Predicted effects of nanobody edits against a DUF5615 protein

The target is a DUF5615 domain-containing protein from the Parcubacteria group.

Target sequence: MIAIIDEDLPRKLGGSLKKLGWGIKDVRDFGLGGKPDKEIISFAKECKAVLFSSDKDFANISKYPPKDYYGIVILDFPNEVSTDFIMEETERDLVKISPEDFKGNLIIIEPGKIRIRK

Starting nanobody, numbered sequentially rather than by an antibody scheme: QVQLVESGGGLVQAGGSLRLSCAASGRTFSINLMAWFRQAPGKEREFVAAVLWSGLIIYADSVKGRFTISRDNAKNTVFLQMNSLKPEDTAVYYCAADTPDEPNGPGGLFQYWGQGTQVTVSS

Computed backbone of the complex, before any changes:
Amino acid sequence: MIAIIDEDLPRKLGGSLKKLGWGIKDVRDFGLGGKPDKEIISFAKECKAVLFSSDKDFANISKYPPKDYYGIVILDFPNEVSTDFIMEETERDLVKISPEDFKGNLIIIEPGKIRIRK
Amino acid sequence: QVQLVESGGGLVQAGGSLRLSCAASGRTFSINLMAWFRQAPGKEREFVAAVLWSGLIIYADSVKGRFTISRDNAKNTVFLQMNSLKPEDTAVYYCAADTPDEPNGPGGLFQYWGQGTQVTVSS
């Protein structure tokens, strides 16, 4: 599984996902930081990779129909939670998701809750 | 496994041009992304350009308009044409490749890396 890490997420999240066996591509390492959302999700599609972001615009199913992509994961956490909490919750929740549940789906990870839109 | 070999580096005067090549060998049929990175002394390795098997091309802002990445579809070779070279382009240039089916590059952005080729641009 390859993860594209959007720039609004902590770089350290990549390290956590590597422990779970993910290959990591952080958009900041490809000169894509600050680029429009369309360019970011197109990069993820071209890499056949799951997009990880906190930008809820990617959760707009009319704009980004999940079936056209290899998985969209939105980390929807309150601003006051720590980076460590976000990483711990995300790591714990990802082990609960079957690999086949990413492709073509929108997954929203919240504190204590996972939602999958098929 | 994939092996990458860079060539074409050297010494050139500012304003000059060089063309780098990276030949991939081994299990090359699964390569979906090839890229160039560079590292100057005392600096972190930085992205230069990438090409996907689909033809999508990405450039770092610092080289856009001066560098052109291309590939030879038949030979799994990627090229970097570097024009209008500046002293700040001096670095070791590395070729990198990914396969989505084998993400076993410990600690790195890419699974496979070449040994690097030195580019030196004199003022």

All structures and binding outcomes described here are computed, and none is measured.

Trial 1. Problem: The starting binder has no reliably modelled position on the target, so the contacts of its CDR3 residue Asp98 are unknown. What does isoleucine in place of Asp98 do? Solution: Predicted affinity falls. The edited binder cannot be placed reliably either, so no contact explains the cost of trading a charge for a branched hydrocarbon. The starting design remains the parent sequence, the best so far and the basis for the next edit.

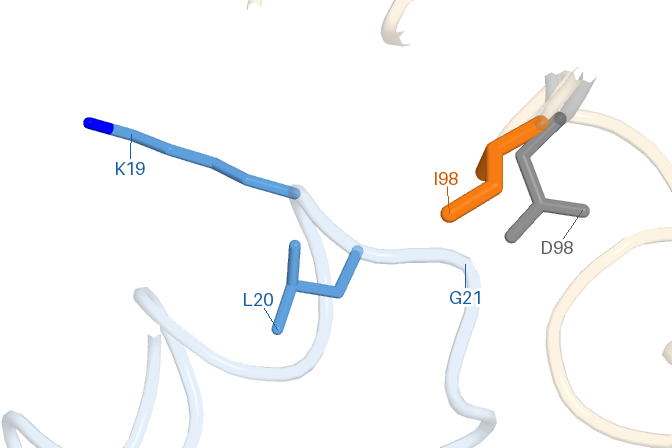
Isoleucine (orange) in place of binder Asp98 (gray, old binder overlaid on the new pose), with target Lys19, Leu20 and Gly21 in blue. Throughout, dashed lines are the polar contacts of just the one model drawn; only those that persist from model to model count as bonds in the text.

Trial 2. Problem: Binder Leu109, also in CDR3, has no known partners in the parent sequence. How does phenylalanine in place of Leu109 fare? Solution: The variant is a poorer predicted binder and is dropped. Its placement is still uncertain, which leaves the effect of the larger, aromatic side chain unexplained.

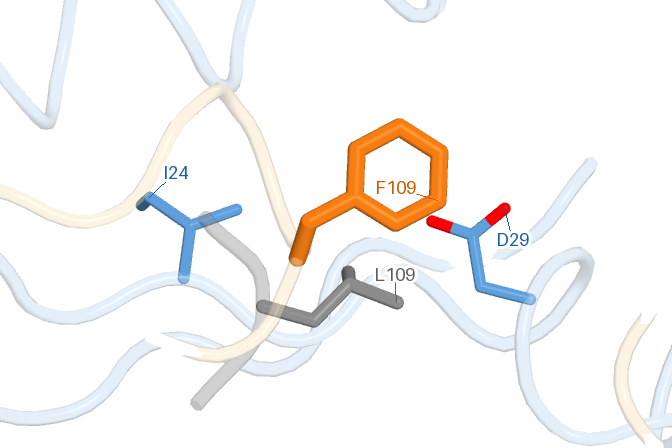
Phenylalanine in place of binder Leu109, with target Ile24 and Asp29.

Trial 3. Problem: Glycine in place of Leu109 removes the same binder side chain altogether. What follows? Solution: This design is predicted to bind more weakly than the parent sequence. No dependable pose emerges, but with both a larger and a smaller residue losing ground, something near leucine's size may suit the position.

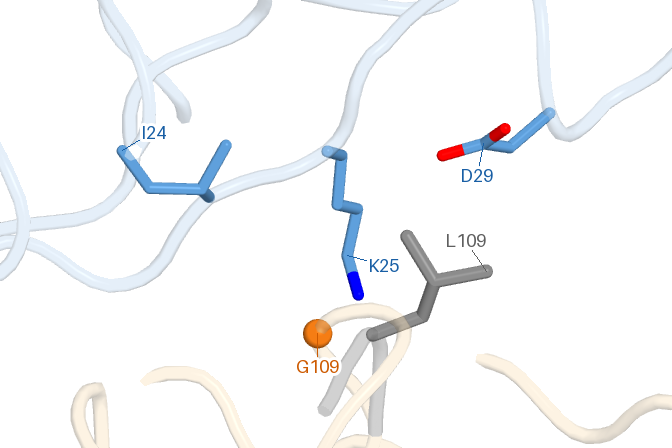
Glycine in place of binder Leu109, with target Ile24, Lys25 and Asp29.

Trial 4. Problem: Leu52 lies in the binder's CDR2, with no established contacts. What is the effect of lysine in place of Leu52? Solution: Predicted affinity falls, and leucine stays. The binding site remains unresolved, so the contacts cannot say why a positive charge does worse than a hydrophobic side chain.

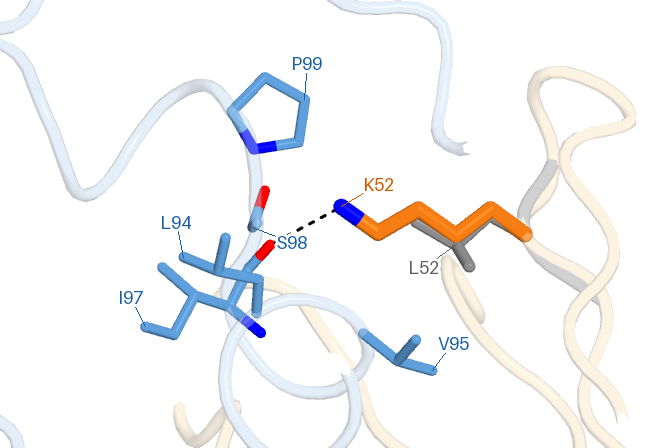
Lysine in place of binder Leu52, old binder overlaid on the new pose, with target Leu94, Val95, Ile97, Ser98 and Pro99.

Trial 5. Problem: The partners of the binder's CDR2 residue Ser54 are likewise unknown. How does threonine in place of Ser54, keeping the hydroxyl and adding a methyl group, compare? Solution: It gives a poorer predicted binder and is set aside. There is again no trustworthy pose from which to read a cause.

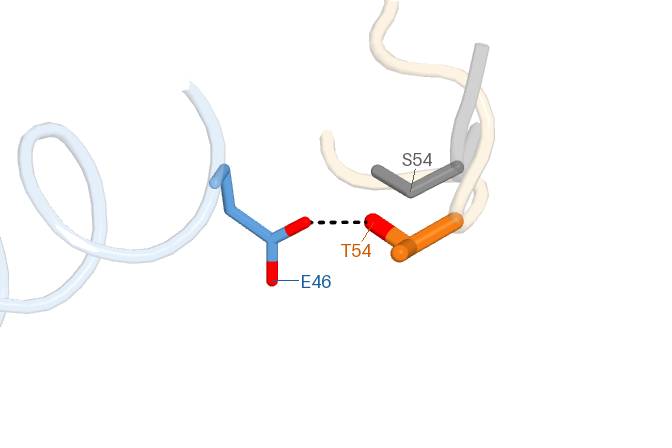
Threonine in place of binder Ser54, with target Glu46.

Trial 6. Problem: Binder Leu52 in CDR2 still has no assigned partners. What happens with phenylalanine in place of Leu52? Solution: Predicted affinity rises sharply, and the edit enters the parent sequence. The binder now has a well-defined pose, with Phe52 resting against Phe43, Glu46 and Cys47 on a target helix. A broad, nonpolar ring probably fits the surface formed by the target's own ring, the cysteine and the carbon portion of the glutamate, giving an anchor that leucine does not supply.

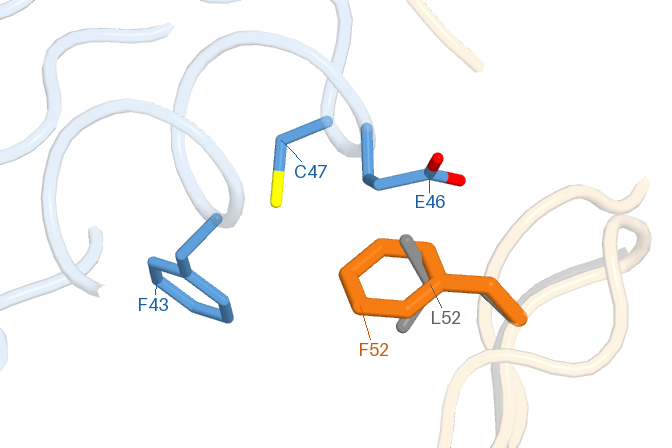
Phenylalanine in place of binder Leu52, with target Phe43, Glu46 and Cys47.

Trial 7. Problem: Further along CDR2, binder Leu56 lies against target Glu46. What does phenylalanine in place of Leu56 do? Solution: The design is predicted to bind more tightly, and Phe56 is carried forward with Phe52. The ring keeps the contact with target Glu46 and reaches Ser42, a helical turn away. Elsewhere, binder Leu33 comes to lie against target Lys25. The gain may reflect fuller coverage of the helix by a flat ring, along with a small adjustment in how the binder sits.

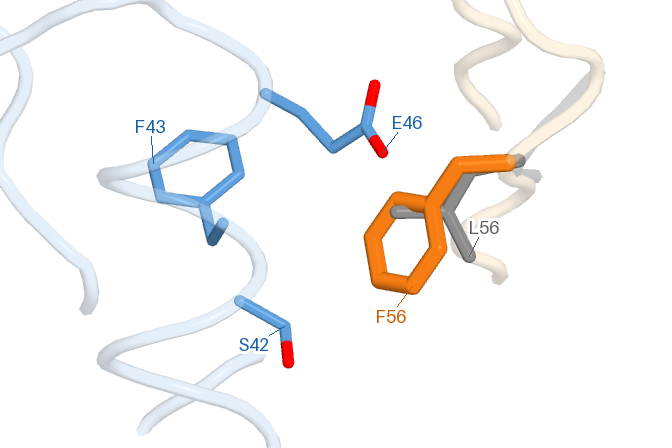
Phenylalanine in place of binder Leu56, with target Ser42, Phe43 and Glu46.

Trial 8. Problem: In CDR3, binder Phe110 sits against Phe30 in a target loop. How does methionine in place of Phe110 fare? Solution: The result is a better predicted binder and becomes the parent sequence. Met110 still meets target Phe30, while the binder's framework residue Phe47 gains contact with target Gly31 and binder Asn104 loses contact with target Ile24. A flexible hydrophobic chain may let the target loop settle closer to the framework than a rigid ring allows.

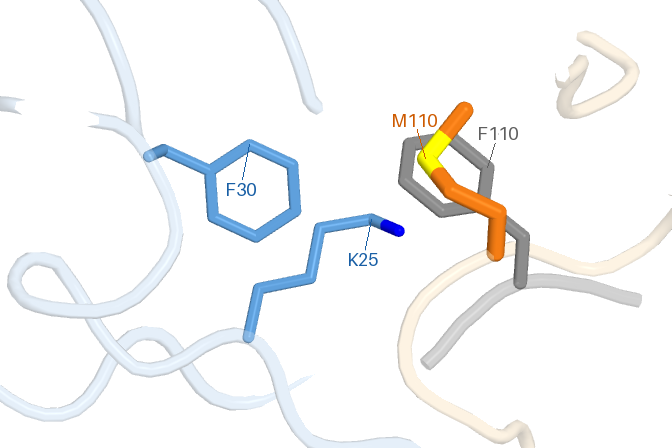
Methionine in place of binder Phe110, with target Lys25 and Phe30.

Trial 9. Problem: Binder Glu102 in CDR3 only grazes target Ile2. What comes of aspartate in place of Glu102? Solution: Predicted affinity is essentially unchanged, and the parent sequence stands. The shorter acid has no consistent contact with the target, suggesting that the original light touch contributes little.

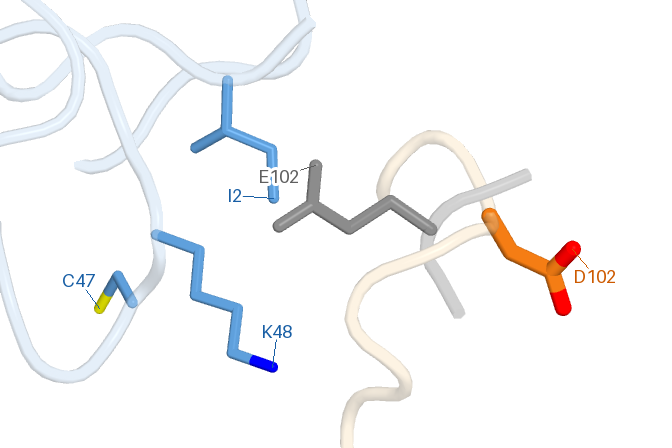
Aspartate in place of binder Glu102, with target Ile2, Cys47 and Lys48.

Trial 10. Problem: Binder Gly105 in CDR3 brushes Gly23 on a target strand. What is the effect of glutamine in place of Gly105? Solution: The variant is predicted to bind about as tightly as the parent sequence and is not kept. Gln105 makes the same faint contact, and binder Asn104 gains a hydrogen bond to the backbone of target Met1. A bond at the chain's end may be worth little, since termini tend to be mobile and exposed to water.

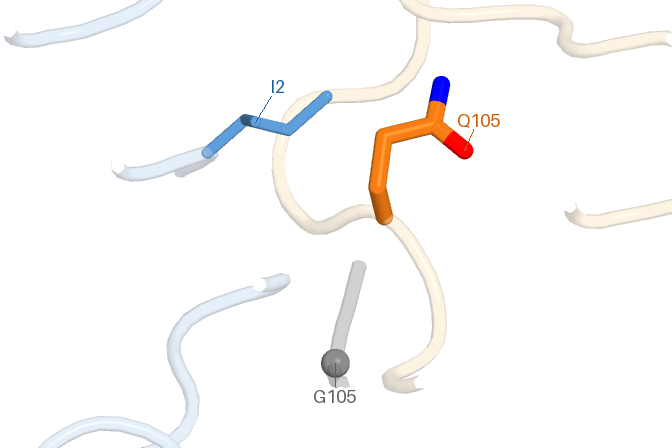
Glutamine in place of binder Gly105, old binder overlaid on the new pose, with target Ile2.

Trial 11. Problem: Tyrosine in place of Glu102 puts an aromatic ring where the binder skims target Ile2. How does predicted affinity respond? Solution: It holds roughly level, so glutamate stays. Tyr102 makes only glancing contact with target Met1 and Ile2, probably burying too little of its ring to matter.

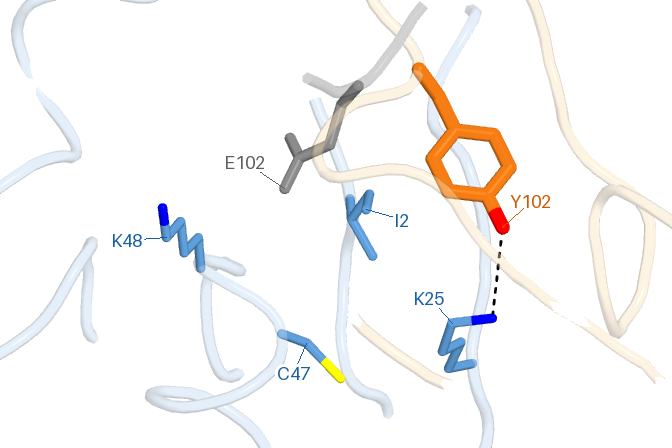
Tyrosine in place of binder Glu102, with target Ile2, Lys25, Cys47 and Lys48.

Trial 12. Problem: Binder Phe56 in CDR2 covers target Ser42 and Glu46. What does tyrosine in place of Phe56 do? Solution: It yields a comparable predicted binder, and Phe56 is retained. Tyrosine covers the same target residues, so the ring appears to do the work, with the hydroxyl merely tolerated.

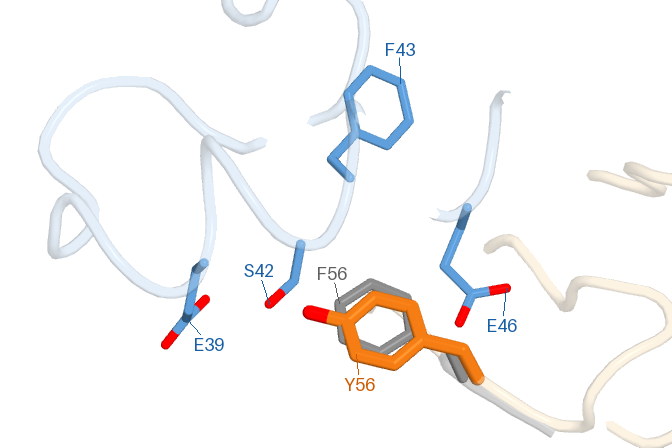
Tyrosine in place of binder Phe56, with target Glu39, Ser42, Phe43 and Glu46.

Trial 13. Problem: Binder Gly105 has only its faint contact with target Gly23. What happens with tyrosine in place of Gly105? Solution: Predicted affinity hardly moves, and the edit is left behind. Tyr105 does lie more fully against target Gly23. That extra contact may be too peripheral to help, or may be offset by the loss of glycine's backbone freedom.

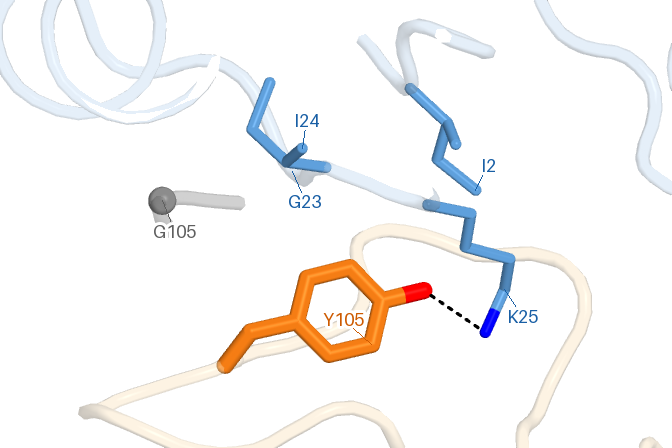
Tyrosine in place of binder Gly105, old binder overlaid on the new pose, with target Ile2, Gly23, Ile24 and Lys25.

Trial 14. Problem: In the current parent sequence, binder Leu109 nestles against target Asp29 and Phe30, and its backbone forms a hydrogen bond to target Lys25. How does isoleucine in place of Leu109 compare? Solution: The two are predicted to bind about equally, so leucine remains. Isoleucine preserves these interactions, plausibly because it matches leucine in size and hydrophobicity and the hydrogen bond uses the main chain.

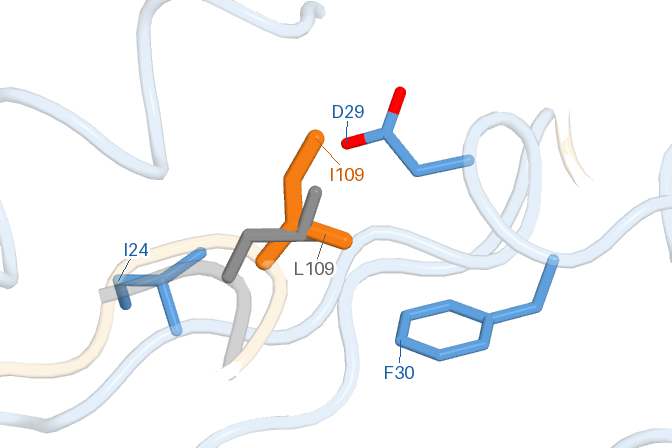
Isoleucine in place of binder Leu109, with target Ile24, Asp29 and Phe30.

Trial 15. Problem: Binder Gly107 in CDR3 just reaches Lys18 on a target helix. What follows from serine in place of Gly107? Solution: Predicted affinity stays about the same, and the parent sequence is unchanged. Ser107 has no lasting target contact, which suggests that its hydroxyl finds no partner there and that the touch on Lys18 is dispensable.

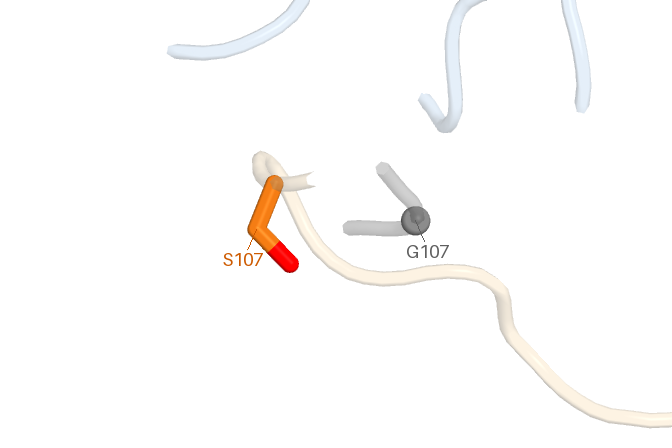
Serine in place of binder Gly107, old binder overlaid on the new pose, with no target residue near enough to draw.

Trial 16. Problem: Binder Phe52 in CDR2 rests on target Phe43, Glu46 and Cys47. What does histidine in place of Phe52 do? Solution: The design is a far poorer predicted binder and is discarded. It can no longer be placed reliably on the target. Histidine is aromatic but smaller and more polar, so this patch seems to need a large nonpolar face and not simply a ring.

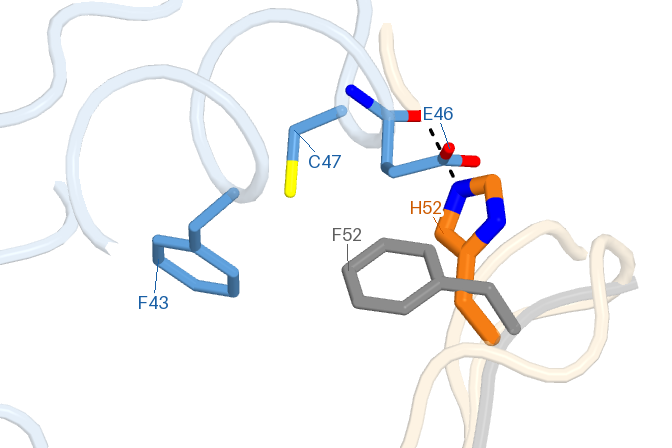
Histidine in place of binder Phe52, with target Phe43, Glu46 and Cys47.

Trial 17. Problem: Isoleucine in place of Glu102 makes the binder hydrophobic where it grazes target Ile2. What is the result? Solution: Predicted affinity shows no clear change, and Glu102 stays. Ile102 also meets target Ile2 only lightly. Acidic, aromatic and aliphatic residues all fare alike here, as expected at the rim of an interface.

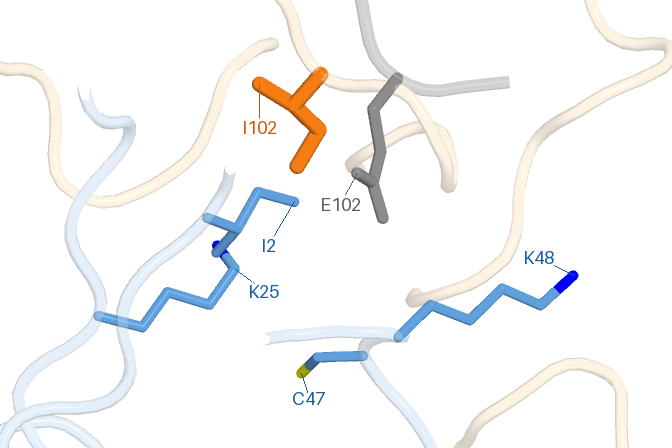
Isoleucine in place of binder Glu102, with target Ile2, Lys25, Cys47 and Lys48.

Trial 18. Problem: Glutamate in place of Phe52 alters the binder side chain that meets target Phe43, Glu46 and Cys47. How does it fare? Solution: The variant is predicted to bind far more weakly, so Phe52 is kept. Glu52 loses target Phe43 and Cys47 and lies against target Glu46, bringing negative charges together. Repulsion probably adds to the cost, but the poor results with leucine, lysine and histidine suggest that losing the phenyl ring is damaging in itself.

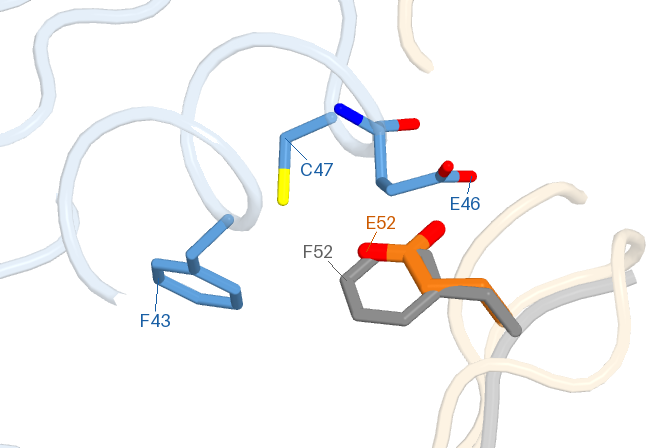
Glutamate in place of binder Phe52, with target Phe43, Glu46 and Cys47.

The best design overall comes from trial 8 and carries phenylalanine in place of Leu52, phenylalanine in place of Leu56 and methionine in place of Phe110. It is a far better predicted binder than the starting nanobody, and its interface is modelled with confidence.

Final sequence: QVQLVESGGGLVQAGGSLRLSCAASGRTFSINLMAWFRQAPGKEREFVAAVFWSGFIIYADSVKGRFTISRDNAKNTVFLQMNSLKPEDTAVYYCAADTPDEPNGPGGLMQYWGQGTQVTVSS

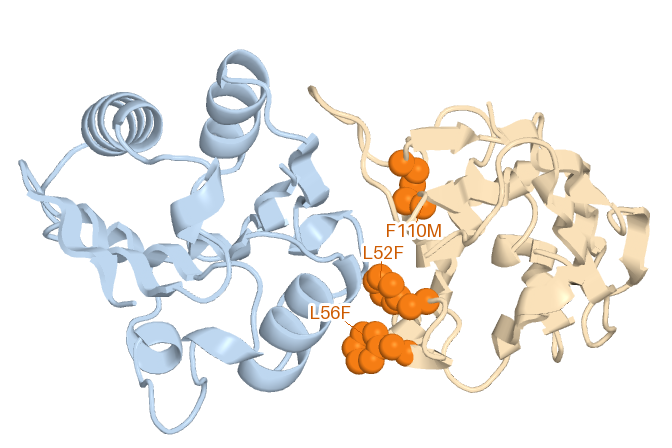
The whole final complex, with the target pale blue, the binder pale orange and the side chains that differ from the start as orange spheres.

Against this target, the predictions favor hydrophobic coverage of a helix and a nearby loop. On the target helix bearing Ser42, Phe43, Glu46 and Cys47, the strongest preference is for phenylalanine at binder position 52, supported by phenylalanine or tyrosine at 56. Binder Ile58 links the two regions by touching target Phe43 and Leu32. In the loop, target Phe30 is surrounded by the binder's framework residues Phe37 and Phe47 and its CDR3 residues Leu109 and Met110. Here the predictions favor methionine over phenylalanine at 110 and accept leucine or isoleucine at 109.

Polar contacts complete the modelled interface. Binder Asp98 and Asp61 form salt bridges with target Lys25 and Lys35 respectively, although binder Lys64 also brings a like charge near Lys35. Binder Ser54 hydrogen-bonds to target Glu46, and binder Asn32 to that residue's backbone. These contacts argue for keeping Asp98 and Ser54, but their replacements are tried only before a reliable pose appears, so linking those losses to these bonds is an inference.

Above all, the predictions disfavor a charged or polar residue at binder position 52. They also disfavor glycine or phenylalanine at 109, at least in the starting design. None of the edits at binder positions 102, 105 and 107 clearly shifts predicted affinity, so the predictions favor attention to the side chains that face target Phe30 and the helix around target Phe43.